The starting design was a 63-residue minibinder that laid two helices against a CinA C-terminal domain-containing protein from Bacillota. All structures and outcomes here were computed, and none was confirmed by experiment.

Target: MAEKTVEQRCYEALKARGVTFAAAESCTGGLIAKRITDVPGASGVFMGGIVSYTNIVKHRVLGVPADMLEEYGAVSAPVARAMAEGAREATTADCAVSVTGVAGPDRDERGNPVGTVFIGFSSPKETIAERFDFGAASREEIRGEAADEAFKLLEEKLKEA

Starting design: MSLTKEEAREILEINAAALKAVKSRIRRLFRSSGADEEDIERAFREYKALFRLNRALFRIIDQ

Predicted starting complex, target first:
Amino acid sequence: MAEKTVEQRCYEALKARGVTFAAAESCTGGLIAKRITDVPGASGVFMGGIVSYTNIVKHRVLGVPADMLEEYGAVSAPVARAMAEGAREATTADCAVSVTGVAGPDRDERGNPVGTVFIGFSSPKETIAERFDFGAASREEIRGEAADEAFKLLEEKLKEA
Amino acid sequence: MSLTKEEAREILEINAAALKAVKSRIRRLFRSSGADEEDIERAFREYKALFRLNRALFRIIDQ
Repeated sequence: MAEKTVEQRCYEALKARGVTFAAAESCTGGLIAKRITDVPGASGVFMGGIVSYTNIVKHRVLGVPADMLEEYGAVSAPVARAMAEGAREATTADCAVSVTGVAGPDRDERGNPVGTVFIGFSSPKETIAERFDFGAASREEIRGEAADEAFKLLEEKLKEA
Repeated sequence: MSLTKEEAREILEINAAALKAVKSRIRRLFRSSGADEEDIERAFREYKALFRLNRALFRIIDQ
């Protein structure tokens, strides 16, 4: 019995419930979109992803308020929530995840340490964000862990639905 | 205009059904050969309005 990946489990849950999802990525650079699309048949559940790597794209494409970006910075719970909600609106997906954080090798301009990541989830019933601290790990490790936690959060929310 | 939580819940049910319907209509338009651009644009305007109303109603209920 081969162990399924977290993205395979998310695909099965989305398909079983007839739920579509989208991703709003920043530090993960498209890794969430890549991993879900590795699953055959993903086009039946995945509406698409937005890589909002800059604040301009967060604002113009995902609708994150400019004053929110100024007040809290991109690596924050309010911005992660707004990114996830914005991805739902932009793609028509039933739910969305978001990731914004510091993958390194340096702190961001606000001094957030490497490994600080906020992961959001949004559905018609709730919009939340969780903070993760992955510590002093490599850029690739932080991005991979962030994608893993985004899929785990999605899986948890699908079980609650 | 001020809505009670109870009024918001009632409107939310109607709005949620309308939102589901317009999403289905958008998907059908994109499966259709030669769908009219005006029909597509109108569907997305309706979707955007319903989405924003859904969000506003949830904020009232969660106060």

From the binder's first helix, Lys23 and Arg27 reached target Thr92, with Lys23 also pairing with Asp94 and Arg27 touching Met47. From its second, Tyr47, Phe51, Arg52 and Arg55 gathered around a target helix bearing Glu85, Arg88 and Glu89, while Phe58 rested on the target loop at Pro124 and Lys125. Each mutant was built on and compared with the best design so far, the incumbent.

## Mutant 1: A16V

A16V was predicted to leave the binder just as able to bind. Valine brushed target Pro124 and Lys125, where alanine had no steady contact. Binder Asn54 gained packing and a backbone hydrogen bond at Pro124, but Arg52 lost its salt bridge to target Glu89.

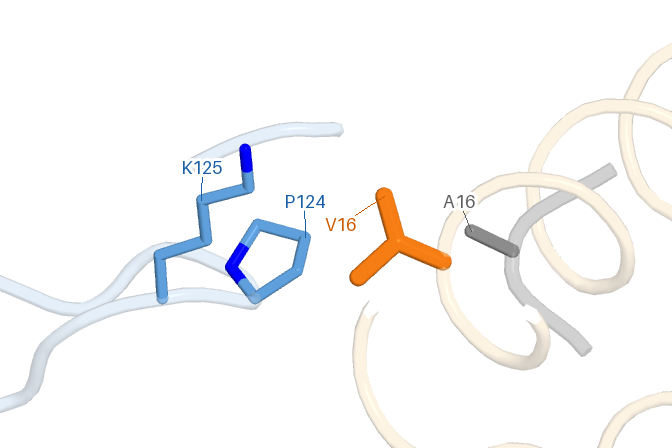
A16V, with the old side chain in gray, the new in orange, and target Pro124 and Lys125 in blue. The close-ups each come from a single predicted structure, whose polar contacts are dashed; the text counts only contacts that most of the models share.

## Mutant 2: F51Y

With F51Y, the modelled interaction was greatly weakened. Phenylalanine had packed against target Glu85, Arg88 and Glu89; the mutant could not be placed reliably. Tyrosine adds only a hydroxyl, suggesting that this site lacked room or a partner for it.

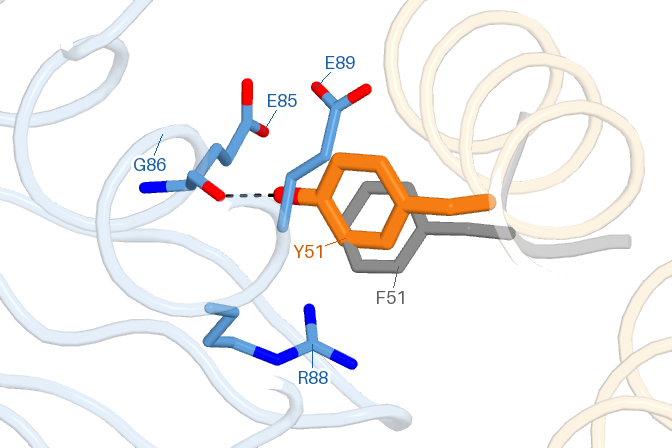
F51Y with target Glu85, Gly86, Arg88 and Glu89.

## Mutant 3: A16V/R52H/F58L

Under A16V/R52H/F58L, predicted affinity rose, making this the incumbent. Val16 packed on target Pro124 and Lys125, His52 replaced the Glu89 salt bridge with a hydrogen bond, and Leu58 lay against Lys125 and Glu126. Binder Asn54 hydrogen-bonded to target Arg88 and the Pro124 backbone. The loop may have fitted better, but no single mutation can be credited.

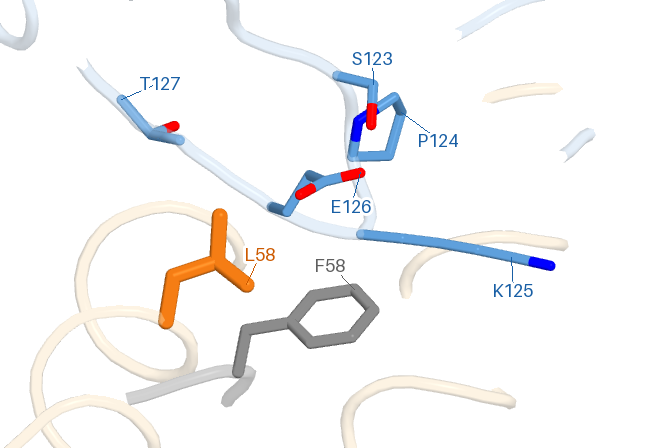
F58L beside the target stretch from Ser123 to Thr127.

## Mutant 4: H52L

With H52L, modelled binding was about as strong as the incumbent's. Leucine gave up histidine's hydrogen bond to target Glu89 and found no replacement, so that bond seemed dispensable. His52 stayed.

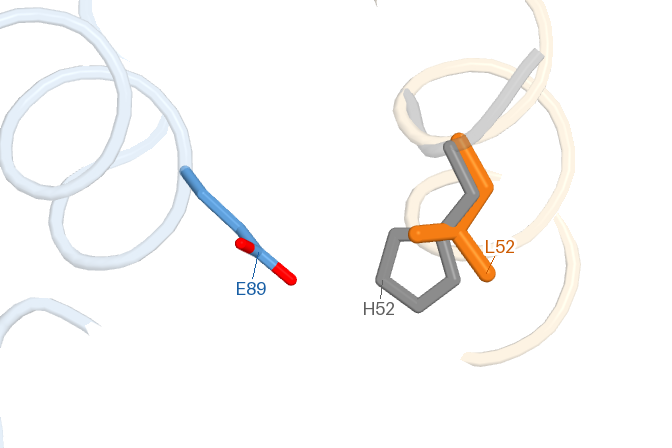
H52L near target Glu89.

## Mutant 5: Y47H

For Y47H, computed binding was essentially unaltered, and the incumbent stayed. Histidine kept the packing on target Glu89 and Thr92 but lost the hydrogen bond to Arg88's backbone. Binder Lys23 gained one to the target's Ala93 backbone while nearing the like-charged Arg88, changes that may have cancelled.

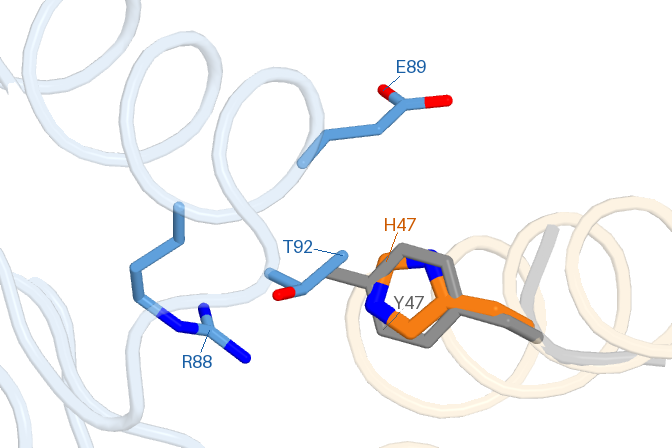
Y47H with target Arg88, Glu89 and Thr92.

## Mutant 6: V16W/F51E

V16W/F51E behaved as a poorer binder in the prediction. Trp16 kept valine's packing and added a hydrogen bond to the target's Pro124 backbone. Glu51 traded the ring's packing for a salt bridge with target Arg88, which binder Asn54 released. New polar bonds perhaps could not replace the ring, though neither mutation was tested alone.

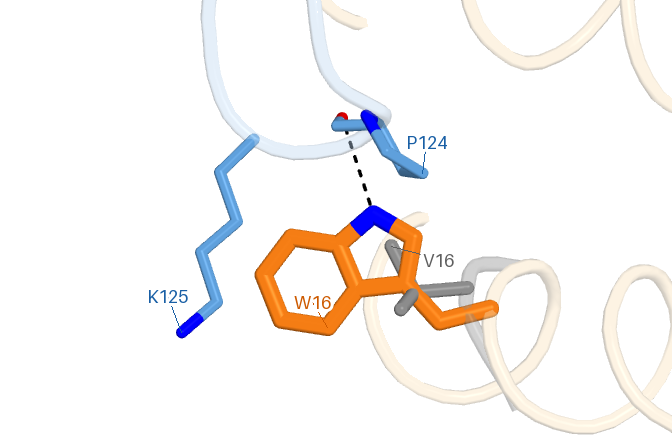
V16W beside target Pro124 and Lys125.

## Mutant 7: E37K/K48R/D62N

E37K/K48R/D62N was expected to bind about as well as the incumbent, which remained. Position 37 stayed clear of the target, and Arg48 grazed target Glu89 as lysine had. Asn62 lost aspartate's salt bridge to target Arg81 without evident cost.

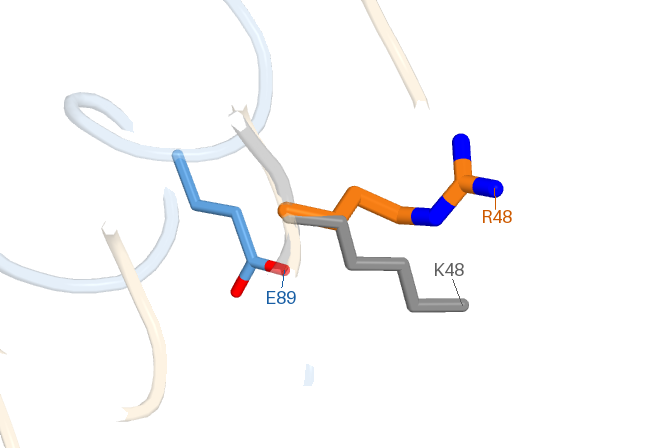
K48R near target Glu89.

## Mutant 8: Y47R

In Y47R, the predicted interaction was weakened. Arginine hydrogen-bonded to the target backbone at Arg88 and Glu89 and still packed on Thr92, but no longer on Glu89. Binder Lys23 and Phe44 gained contacts with target Thr20 and Thr92, respectively. These contacts do not readily explain the decline.

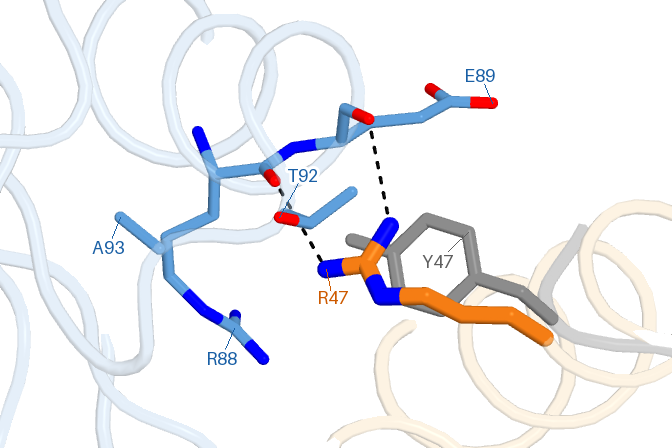
Y47R with target Arg88, Glu89, Thr92 and Ala93.

## Mutant 9: L12M/F51L/L58Y

Under L12M/F51L/L58Y, predicted affinity fell sharply, and no dependable arrangement emerged. Previously, Leu12 had skimmed target Pro124, Phe51 had covered Arg88 and Glu89, and Leu58 had met Lys125 and Glu126. Losing Phe51 is a plausible cause, but either companion mutation could have contributed.

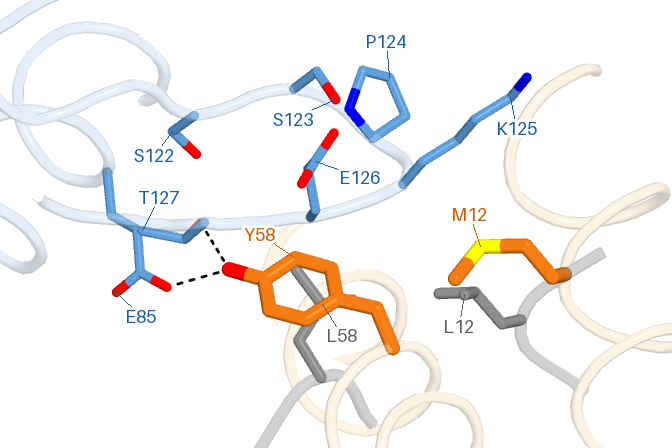
L58Y and L12M with target Glu85 and Ser122 through Thr127.

## Mutant 10: K23H/R27D/R55K

With K23H/R27D/R55K, computed binding was weaker than the incumbent's. His23 hydrogen-bonded to the target's Thr92 backbone but lost the Asp94 salt bridge, and Asp27 lost arginine's light touch on target Thr20. Lys55 switched its salt bridge from target Glu89 to Glu85. Removing positive charge near Asp94 may have hurt.

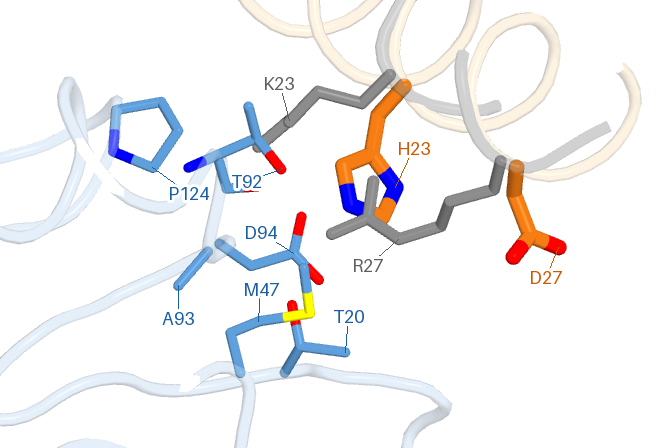
K23H and R27D with target Thr20, Met47, Thr92 and Asp94.

## Mutant 11: R42E/Y47H/A56G

For R42E/Y47H/A56G, binding was computed to be about the same, leaving the incumbent in place. Positions 42 and 56 had no steady target contact before or after. His47 again packed on target Glu89 and Thr92 without tyrosine's backbone hydrogen bond.

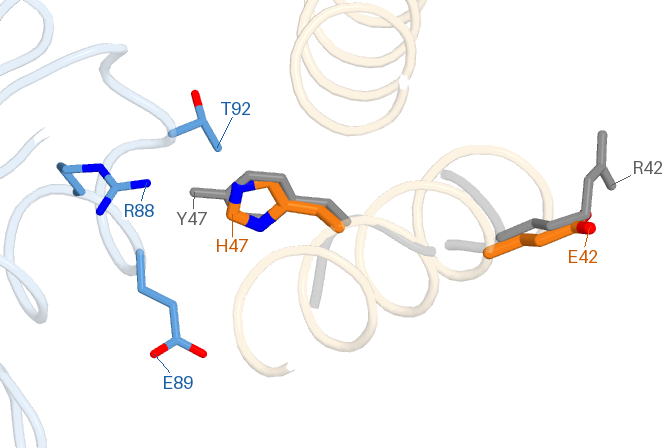
Y47H and R42E with target Arg88, Glu89 and Thr92.

## Mutant 12: K23N/I60R

K23N/I60R was modelled as an improved binder and became the incumbent. Asn23 kept the packing on target Thr92 and replaced lysine's salt bridge with hydrogen bonds to Asp94 and the Thr92 backbone. A short amide plausibly suited this polar loop. Position 60 never made steady contact, though its contribution cannot be excluded.

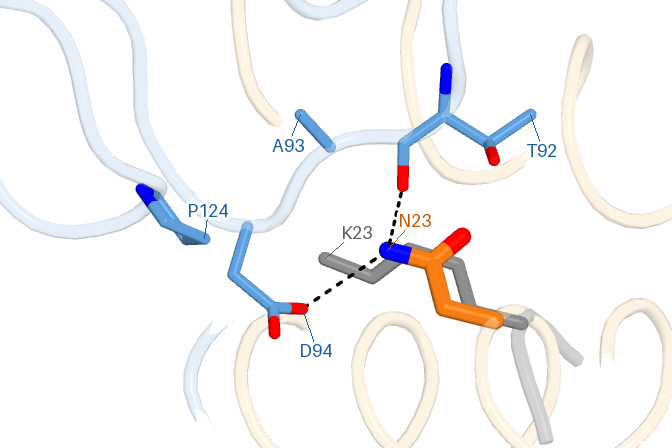
K23N with target Thr92, Ala93, Asp94 and Pro124.

## Mutant 13: I26L

I26L was predicted to leave binding much as it was. Both isomers only grazed target Thr92, so their different branching probably mattered little. Ile26 was retained.

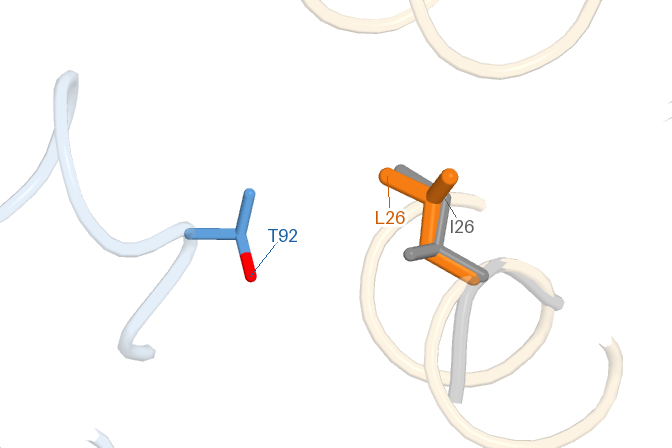
I26L near target Thr92.

## Mutant 14: R27K/Y47N/N54T

In R27K/Y47N/N54T, the modelled interaction was severely weakened, with no trustworthy placement. Arg27 had packed on target Thr20, Tyr47 on Glu89 and Thr92, and Asn54 had linked Arg88 to Pro124. Threonine may be too short for that link, but three contact sites changed together.

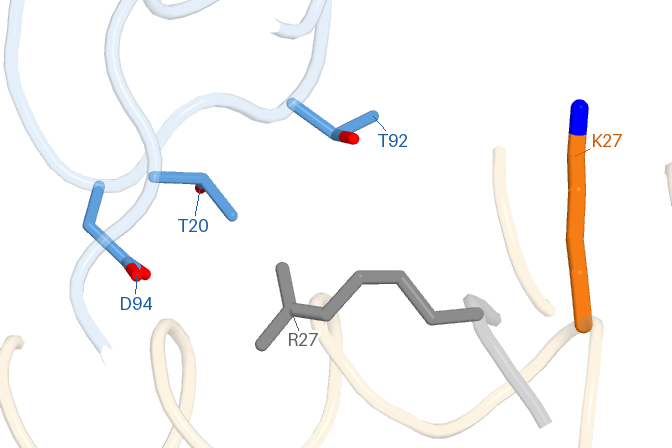
R27K, laid onto the earlier design's pose, with target Thr20, Thr92 and Asp94.

## Mutant 15: Y47G

Under Y47G, predicted affinity hardly moved, and the incumbent stood. Glycine lost all of tyrosine's contacts with target Arg88, Glu89 and Thr92, and binder Asn23 released target Asp94. Evidently a residue can touch the target extensively yet be expendable.

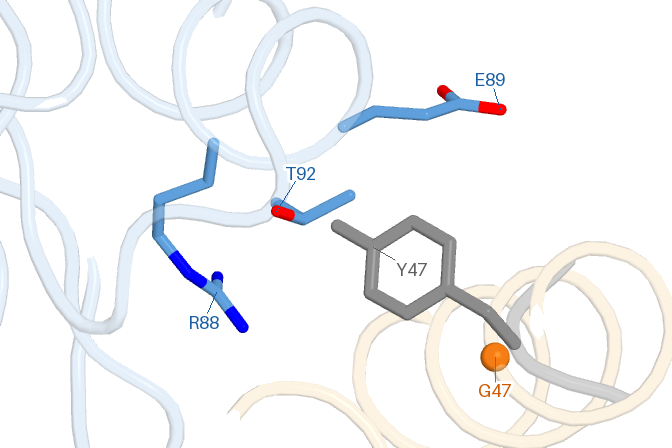
Y47G with target Arg88, Glu89 and Thr92.

## Mutant 16: I26E/L58R

With I26E/L58R, predicted binding was far weaker than the incumbent's. Glu26 skimmed target Thr92 as isoleucine had. Arg58 added a salt bridge to target Glu85 and hydrogen bonds to Thr127 and the Pro124 backbone, but approached the positive Arg88. Binder Asn54 lost its bond to Arg88, and Arg55 its packing on Glu85. Repulsion and disruption may have outweighed the gains, including binder Lys48's new salt bridge to Glu89.

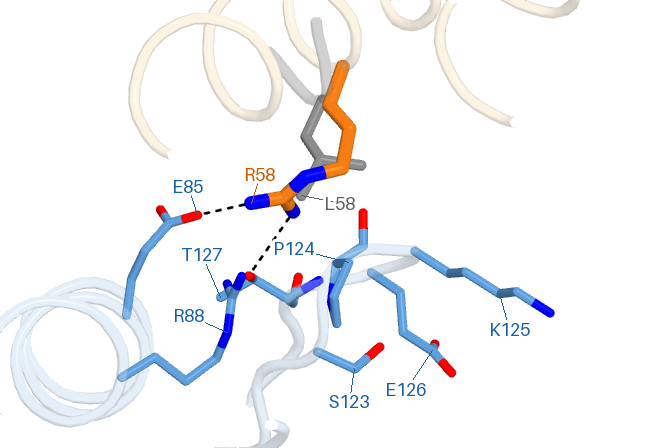
L58R with target Glu85, Arg88 and Ser123 through Thr127.

## Mutant 17: Y47H

For Y47H, computed binding was tighter this time, and the mutant became the incumbent. Histidine dropped tyrosine's backbone hydrogen bonds but still packed on target Glu89 and Thr92, while binder Phe44 settled onto Thr92. The same mutation had been neutral before K23N/I60R, so its benefit seemed to depend on that background, perhaps because Asn23 shared Thr92.

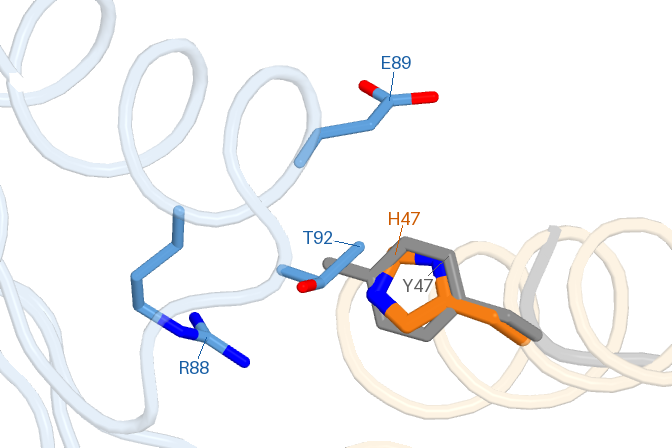
Y47H with target Arg88, Glu89 and Thr92.

## Mutant 18: L19Q/F51H/R55Q

L19Q/F51H/R55Q behaved as a badly compromised binder in the model. Gln19 lost leucine's packing on target Pro124, His51 lost touch with Glu85, and Gln55 exchanged the Glu89 salt bridge for hydrogen bonds to Glu85 and Arg88. Binder Asn54 lost its hydrogen bonds, and Lys20 its packing on target Asp94. Polar replacements probably loosened the interface, though their shares are unknown.

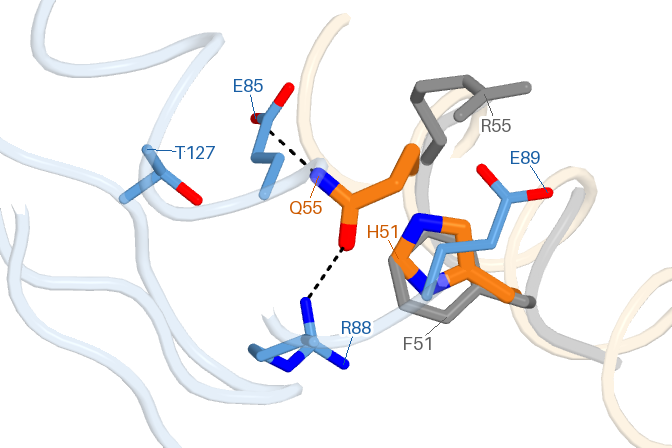
F51H and R55Q with target Glu85, Arg88, Glu89 and Thr127.

## Mutant 19: K20A

K20A was expected to leave the binder about equally able to bind, and Lys20 stayed. Alanine only brushed target Asp94, giving up lysine's salt bridge there and its hydrogen bond to the target's Gly18 backbone. Those bonds apparently added little, as is common near solvent.

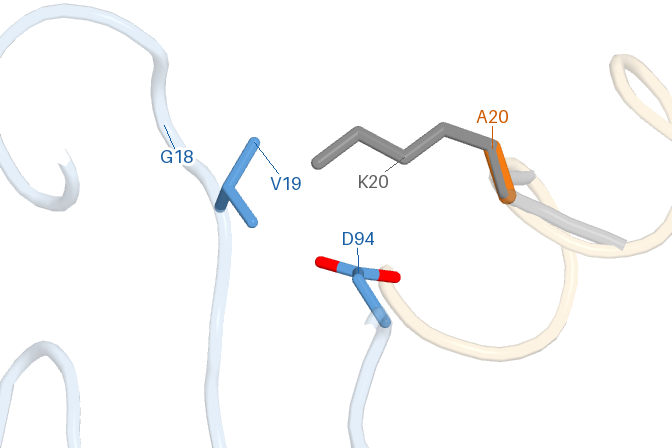
K20A with target Gly18, Val19 and Asp94.

## What the predictions favor

The best design was mutant 17, carrying A16V/K23N/Y47H/R52H/F58L/I60R. It had a confidently modelled interface and was predicted to bind far better than the start.

Final design: MSLTKEEAREILEINVAALKAVNSRIRRLFRSSGADEEDIERAFREHKALFHLNRALLRRIDQ

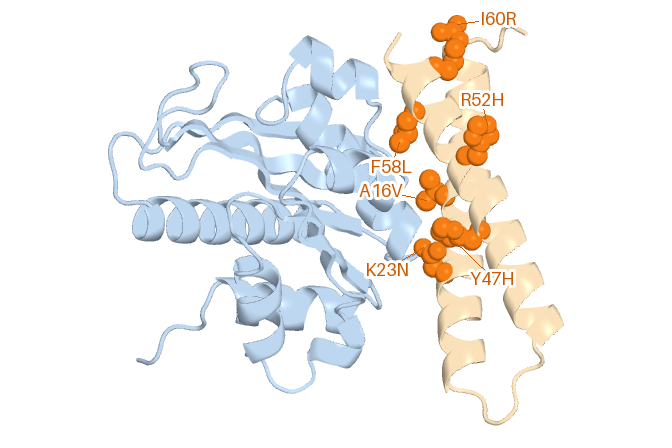
The final complex, target pale blue and binder pale orange, with side chains that differ from the start as orange spheres.

Against the target helix at Glu85, Arg88 and Glu89, the predictions favored phenylalanine at binder position 51. Every mutant replacing it fared worse, though only tyrosine was tried alone. Beside it, Arg55 and Arg59 supplied positive charge to the target's glutamates, and Asn54's neutral amide linked Arg88 to Pro124, although their individual worth was not isolated.

At the target's Pro124 loop, the favored designs carried modest aliphatic side chains: Val16, Leu19 and Leu58. Around target Thr92 and Asp94, they carried the compact, polar Asn23 with His47, backed by Phe44 and Ile26, while Arg27 reached target Thr20 and Met47. Binder positions 20 and 52 tolerated losing their polar bonds.

The predictions argued against a hydroxyl on Phe51 and against arginine at 47. With less certainty, they also disfavored positive charge at 58, close to target Arg88, and trading hydrophobic packing for extra polar bonds.